Engineer: What surface of the target does the binder cover?

Analyst: It covers a helix face, the loop following it and a nearby strand on a peptidoglycan-binding domain-containing protein from Streptomyces. All structures and binding effects here are predictions, not experimental findings.

Engineer: The target sequence is: MRPNAWKRTLATVAAVAGLAAGSLAGASAGVAAPADSAKSPSAAAAYPTCNSAKTVDAGTTYGTVRQPYYTGTGSRNCVMGIGARSAGVTRLQLNLNACYGRIGVHLTVDGVYGTNTSNAVKAVQRHVGVAADGIYGPMTRRSMNWDTSRLGCQNLGI

The starting minibinder is: MEKIKVSEVDEKEEEWARERYGLGESVHLRKITVNGKTLFVAVKEDGAAEPYRWDEDFTDEELELFEEAIVKVVAEVKKELKEKQ

Co-folded model of the target and the binder:
Amino acid sequence: MRPNAWKRTLATVAAVAGLAAGSLAGASAGVAAPADSAKSPSAAAAYPTCNSAKTVDAGTTYGTVRQPYYTGTGSRNCVMGIGARSAGVTRLQLNLNACYGRIGVHLTVDGVYGTNTSNAVKAVQRHVGVAADGIYGPMTRRSMNWDTSRLGCQNLGI
Amino acid sequence: MEKIKVSEVDEKEEEWARERYGLGESVHLRKITVNGKTLFVAVKEDGAAEPYRWDEDFTDEELELFEEAIVKVVAEVKKELKEKQ
Repeated sequence: MRPNAWKRTLATVAAVAGLAAGSLAGASAGVAAPADSAKSPSAAAAYPTCNSAKTVDAGTTYGTVRQPYYTGTGSRNCVMGIGARSAGVTRLQLNLNACYGRIGVHLTVDGVYGTNTSNAVKAVQRHVGVAADGIYGPMTRRSMNWDTSRLGCQNLGI
Repeated sequence: MEKIKVSEVDEKEEEWARERYGLGESVHLRKITVNGKTLFVAVKEDGAAEPYRWDEDFTDEELELFEEAIVKVVAEVKKELKEKQ
């Protein structure tokens, strides 16, 4: 396990044009959509805003990951969008830089969910095939790669 | 200075860390220490940061403190670079 693998990976992916072609995802995300862009079908609970980060067990093979969560419930079912400022945003920015440099993601790690972070999330959402609204939430969390303690970036479904 | 210390690396530490992690001259290296445990942070001029913490066990609390400190380090490096321009 060598830190240079990350650096070489980032440098190798500097020309990431088209890798994300999102072709599979476009079919899924764009067609479904049970997602209503304007309104949820009921007054279902809105997810709270993630405000911190926690360590999450990723199994024996991968070890752990760190993911945004909401301290009020302890749940990772939380969202972040433009205007968010917290340790949760910091964790997301670190993970985006770690796992998505190959598709051109390079974020200032400032803990502020601004336009640059929203655009990076959109790029990842297109890459993994979910709705590309620039808002981090549970669907994006479960679809994206997370930097594991033992084996680098993995798509874990968690 | 309670649980967190941010410092620049000394000459020997910098040479060691740059060799061990394959860091080029364009990254700005800083050291964060929490409870005697050390993490190196490489900060690029655009504010992208990569922590190097391979081989150490950190508690969840310590990781939270490191992540908080990384934001401050990025801000400090960016400020230093603007002042040199």

How do they meet?

Analyst: The binder's fourth strand and the loop before it lie against the target's T108 and V109. Its second helix runs past the target's T55, R66, T90, R91, L94 and D110.

Engineer: The first round is L63->R, at a helix leucine resting against the target's R66. Does it leave binding intact?

Analyst: No, it is predicted to impair binding. The new arginine still meets R66, but the binder's V74 loses the target's V109. Placing one positive charge beside another is probably unfavorable.

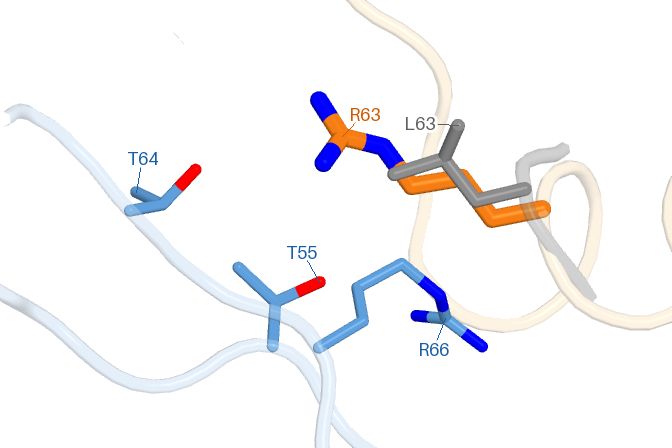
L63->R near the target's T55, T64 and R66, with the old side chain gray, the new one orange and target residues blue. Throughout, dashed lines are the polar contacts of just the one model drawn; the text follows the consensus of the predictions, so the two can differ.

Engineer: Next is D60->E + K78->Y, in the same helix. D60 hydrogen-bonds to the target's T55 and forms a salt bridge with R66, while K78 grazes the target's T108. Is this deleterious?

Analyst: No, it is predicted to be neutral, so neither swap is kept. The pose shifts and Y78 finds no steady partner, but the longer acid preserves the aspartate's bonds, which may explain the tolerance.

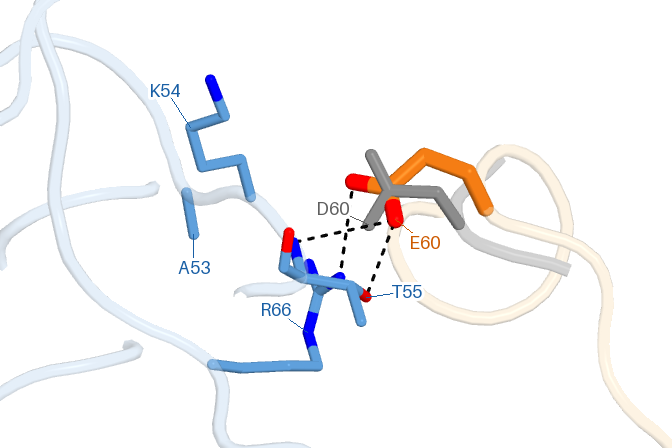
D60->E with the target's A53, K54, T55 and R66.

Engineer: Take E50->D + E67->P. On the strand, E50 has no steady contact; in the helix, E67 forms salt bridges with the target's R66 and R91. How does the variant rank?

Analyst: Far below the best design so far, with no reliable pose predicted. Proline removes the charge and tends to break helices, making it the likelier cause, though the swaps come together.

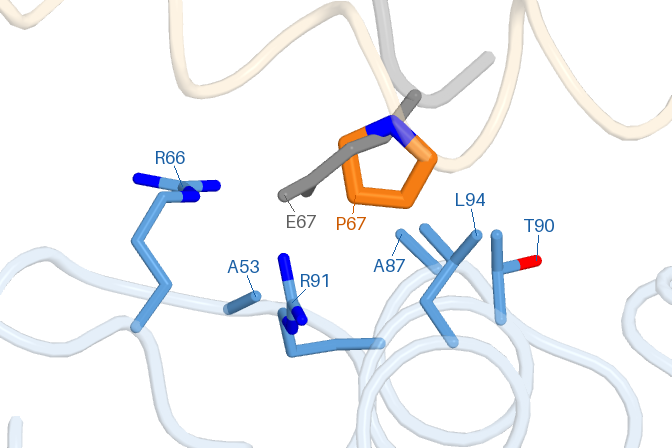
E67->P with the target's R66, T90, R91 and L94.

Engineer: In what direction would E50->D + R53->L move binding? Neither strand residue has a steady hold on the target.

Analyst: Downward, in the prediction. The pose shifts, D50 skims the target's A98, and L53 lies against the target's N4 and W6. These contacts don't explain the loss. A pose survives with E50->D here, which adds to the suspicion of the earlier proline.

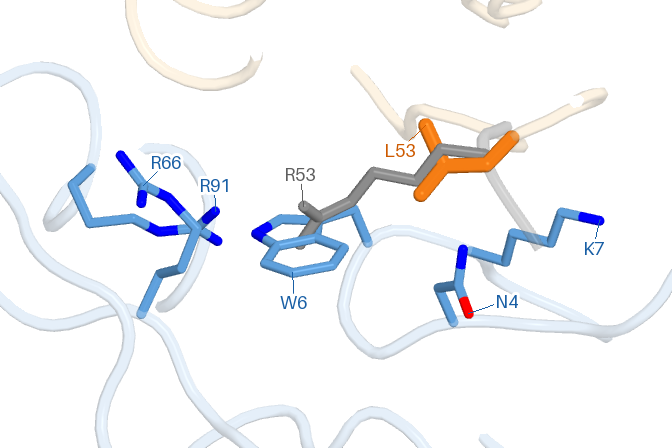
R53->L with the target's N4, W6 and K7.

Engineer: What is the impact of E50->R + L63->Y? E50 is still unengaged, and L63 leans on the target's R66.

Analyst: Predicted binding strength increases, and this becomes the best design so far. R50 reaches the target's A98, and Y63 keeps the contact with R66, although the binder's E67 stops packing there. An aromatic ring can suit an arginine neighbor, but either swap could be responsible.

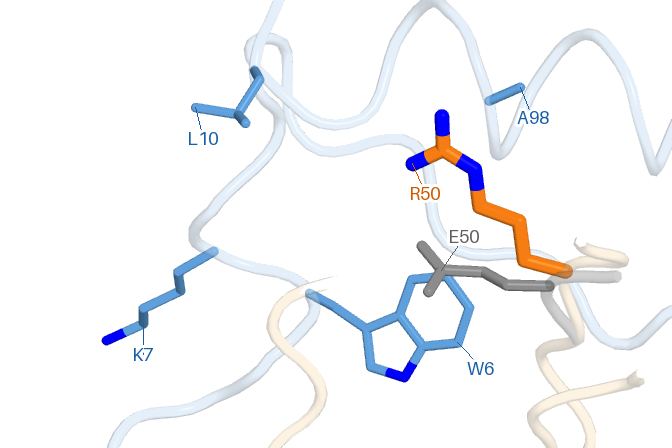
E50->R with the target's W6, K7, L10 and A98.

Engineer: Now G47->Y + R50->M, both on the strand. G47 bonds backbone to backbone with the target's V109, and R50 touches the target's A98. Does binding stay intact?

Analyst: No, it is predicted to suffer badly. M50 still touches A98, but the pose shifts and Y47 lies on the target's H106 and L107, without the backbone bond. The ring may be too bulky, though the methionine could contribute.

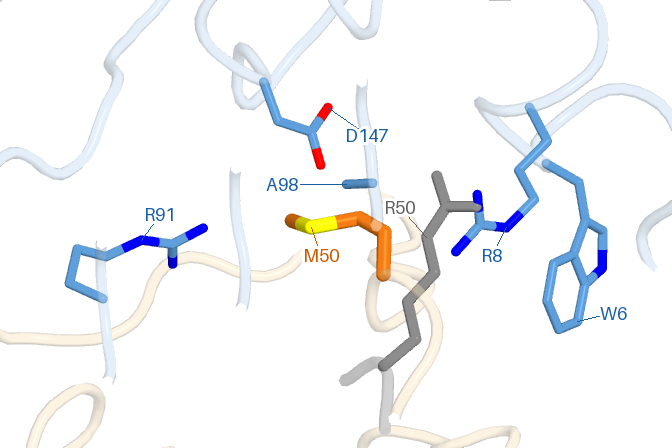
R50->M with the target's W6, A98 and D147.

Engineer: Is D46->Q + V71->K deleterious? The backbone of loop residue D46 bonds to the target's T108, and helix residue V71 sits against the target's T90 and D110.

Analyst: Yes, the prediction is deleterious. Q46 keeps the bond. In a shifted pose, K71 keeps its neighbors and adds the target's V109, while the binder's E67 reaches the target's L94. Lysine forms no salt bridge with D110, so its charge may go uncompensated, but neither swap is isolated.

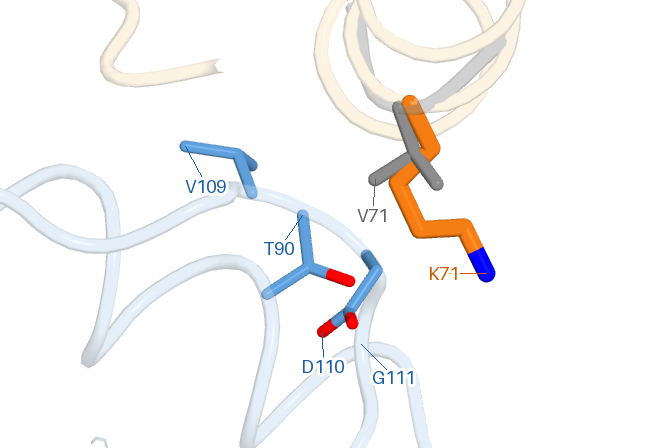
V71->K with the target's T90, V109, D110 and G111.

Engineer: How does G47->S rank, changing only the glycine that pairs with the target's V109?

Analyst: Its predicted binding falls far below the best design so far. The binder shifts, S47 touches the target's H106, and both the backbone bond and A49's packing on V109 disappear. Gains elsewhere, including a salt bridge from R50 to the target's D147, don't compensate. Even a small side chain seems to displace this strand.

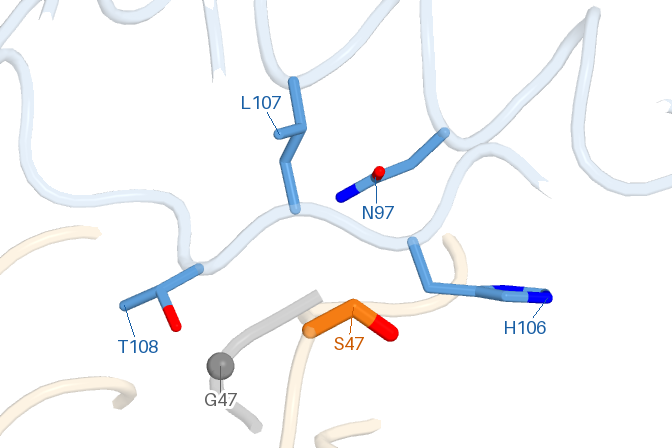
G47->S with the target's N97, H106, L107 and T108.

Engineer: Which way would E25->R move binding? This loop glutamate has no lasting target contact.

Analyst: Predicted binding stays put, and the swap is dropped. The pose shifts, but the arginine finds no partner either, probably explaining why the charge reversal matters so little.

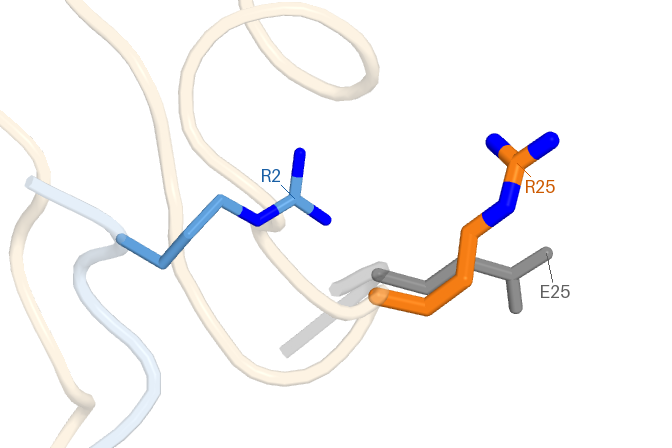
E25->R with the target's R2.

Engineer: What is the impact of V27->F + A49->H? V27 is in a loop without steady target contact, and strand residue A49 nestles against the target's V109.

Analyst: Predicted binding strength drops sharply, and no dependable pose emerges. Histidine may not fit the alanine's space, or phenylalanine may disturb the binder's own fold.

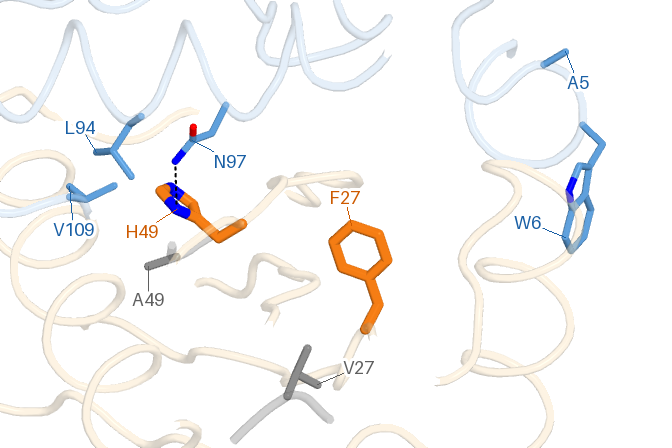
V27->F + A49->H with the target's L94, N97 and V109.

Engineer: Does A17->L + A48->S leave binding intact? A17, in the first helix, has no steady target contact, and A48, on the strand, touches the target's H106.

Analyst: Yes, and it is predicted to improve it, so both swaps carry forward. S48 stays on H106, and L17 remains unengaged. The pose shifts, and the binder's R53 now packs against the target's S149 and bonds to its backbone. The benefit may come indirectly from that repositioning, through either swap.

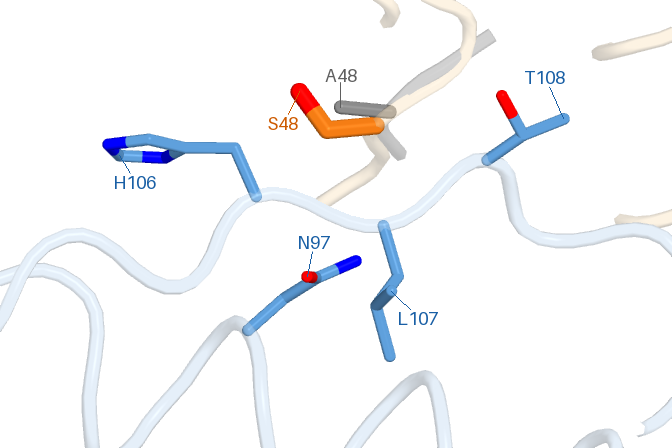
A48->S with the target's N97, H106, L107 and T108.

Engineer: Is S48->Y + A49->K deleterious? These strand neighbors touch the target's H106 and V109, respectively.

Analyst: Yes, severely so in the prediction, which settles on no trustworthy pose. Large side chains probably crowd a stretch that must approach the target's loop closely, though the blame can't be divided.

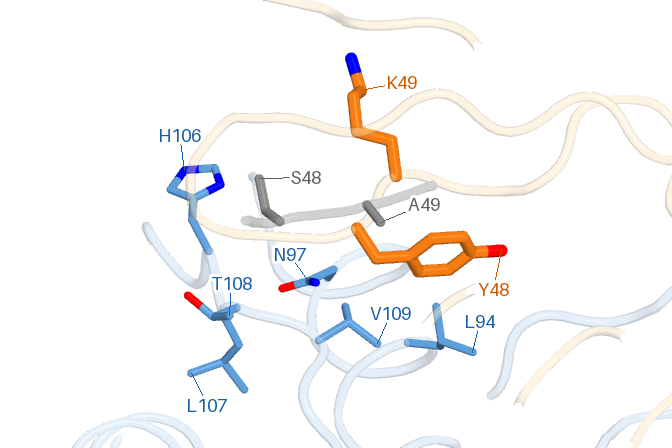
S48->Y + A49->K with the target's N97, H106, L107 and V109.

Engineer: Where does A49->V + E64->D rank? A49 contacts the target's V109, and helix residue E64 only brushes the target's S52 and R66.

Analyst: Below the best design so far, as modelled. V49 keeps the V109 contact, and D64 even gains a salt bridge with R66. The branched valine may be too wide, which would fit the other enlargements at 49, but each comes with a second swap.

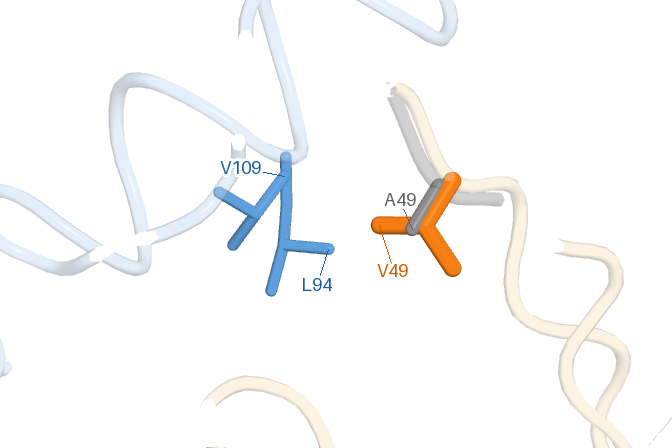
A49->V with the target's L94 and V109.

Engineer: In what direction would G47->A move binding? The glycine still shares its backbone bond with the target's V109.

Analyst: The prediction points downward. A47 presses on the target's T108, the V109 bond goes, and the binder's D46 loses its bond to T108. A49 gains a backbone bond to the target's N97 and P51 settles on the target's L94, yet even a methyl group appears costly here.

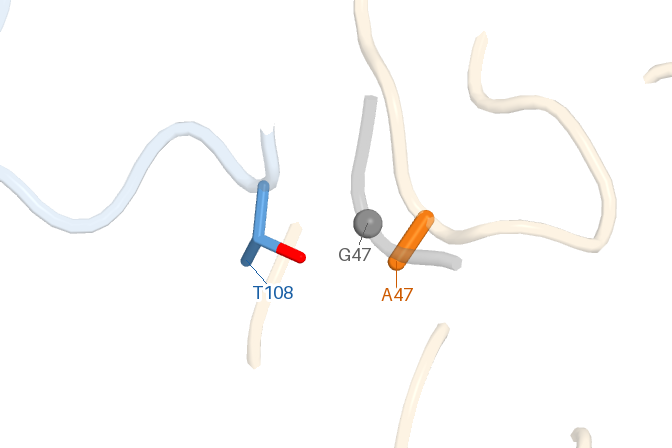
G47->A with the target's T108.

Engineer: And the impact of G47->I, at that same glycine paired with the target's V109?

Analyst: Predicted binding strength decreases greatly. I47 lies on the target's T108 without the V109 bond, while the binder's D46 loses T108 and its R53 loses the target's S149. With serine and alanine also worse, the site likely needs glycine's small size or backbone freedom.

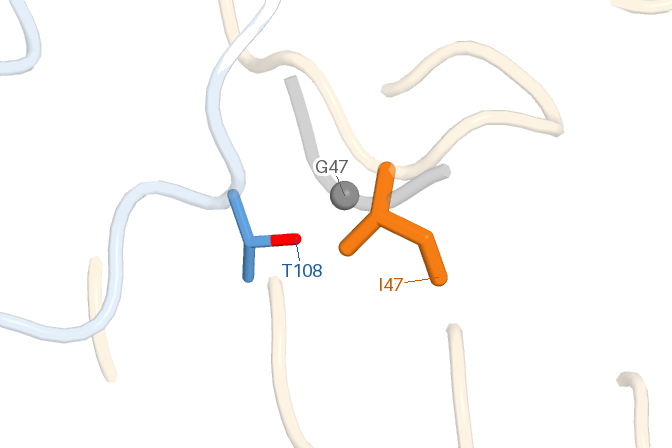
G47->I with the target's T108.

Engineer: Does P51->A leave binding intact? This strand proline makes only glancing contact with the target's L94.

Analyst: Yes, and predicted binding improves, so it is kept. A51 also just grazes L94, but the pose shifts. A49's backbone now bonds to the target's N97 and L107, and G47's bonds to T108, while the G47 bond to V109 and the D46 bond to T108 are lost. Removing proline's constraint probably lets the strand settle differently. It also suggests that glycine matters for its fit more than for that particular V109 bond.

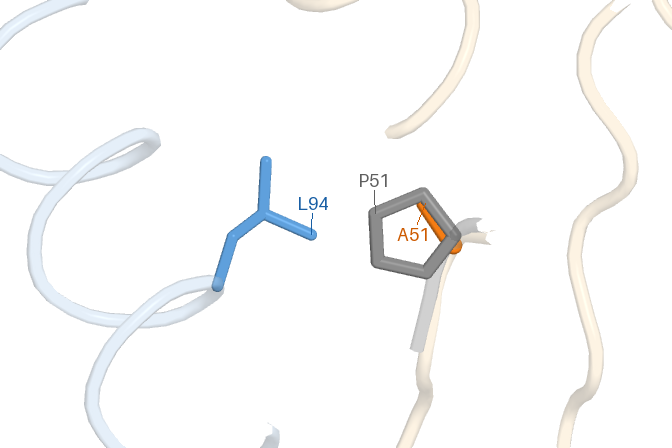
P51->A with the target's L94.

Engineer: Which design is best overall?

Analyst: The one carrying A17->L + A48->S + E50->R + P51->A + L63->Y. It is predicted to bind far better than the start, with a confidently modelled interface.

Its sequence is: MEKIKVSEVDEKEEEWLRERYGLGESVHLRKITVNGKTLFVAVKEDGSARAYRWDEDFTDEEYELFEEAIVKVVAEVKKELKEKQ

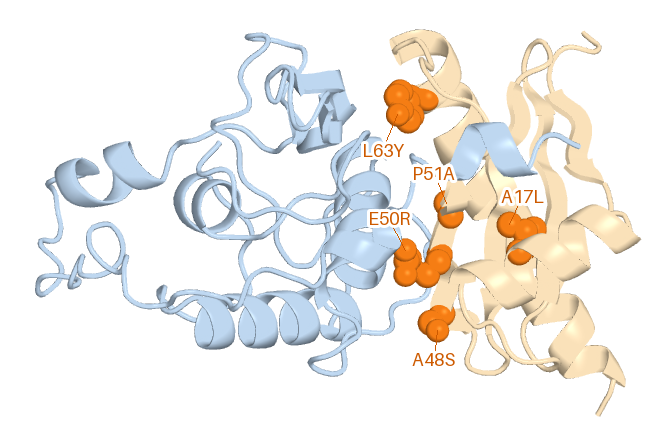
The final complex, with the target pale blue, the binder pale orange and side chains that differ from the start as orange spheres.

Engineer: So what does this target want from a binder?

Analyst: The predictions favor a slim strand lying close to the target's N97 and H106 to V109. That means glycine at binder position 47, small residues such as serine at 48 and alanine at 49, and alanine over proline at 51. Arginines at 50 and 53 reach the target's A98 and S149. The binder's W16, W54, D55 and E56 also meet the target's N-terminal residues, though no round tests them.

Along the helix, the favored design has acids at 60 and 67 for the target's R66 and R91, tyrosine at 63 against R66, and nonpolar I70 and V71 on the target's L94 and T90. The predictions argue most clearly against any side chain at 47 and against arginine at 63. Paired swaps also caution against bulk at 48 or 49, proline at 67 and lysine at 71.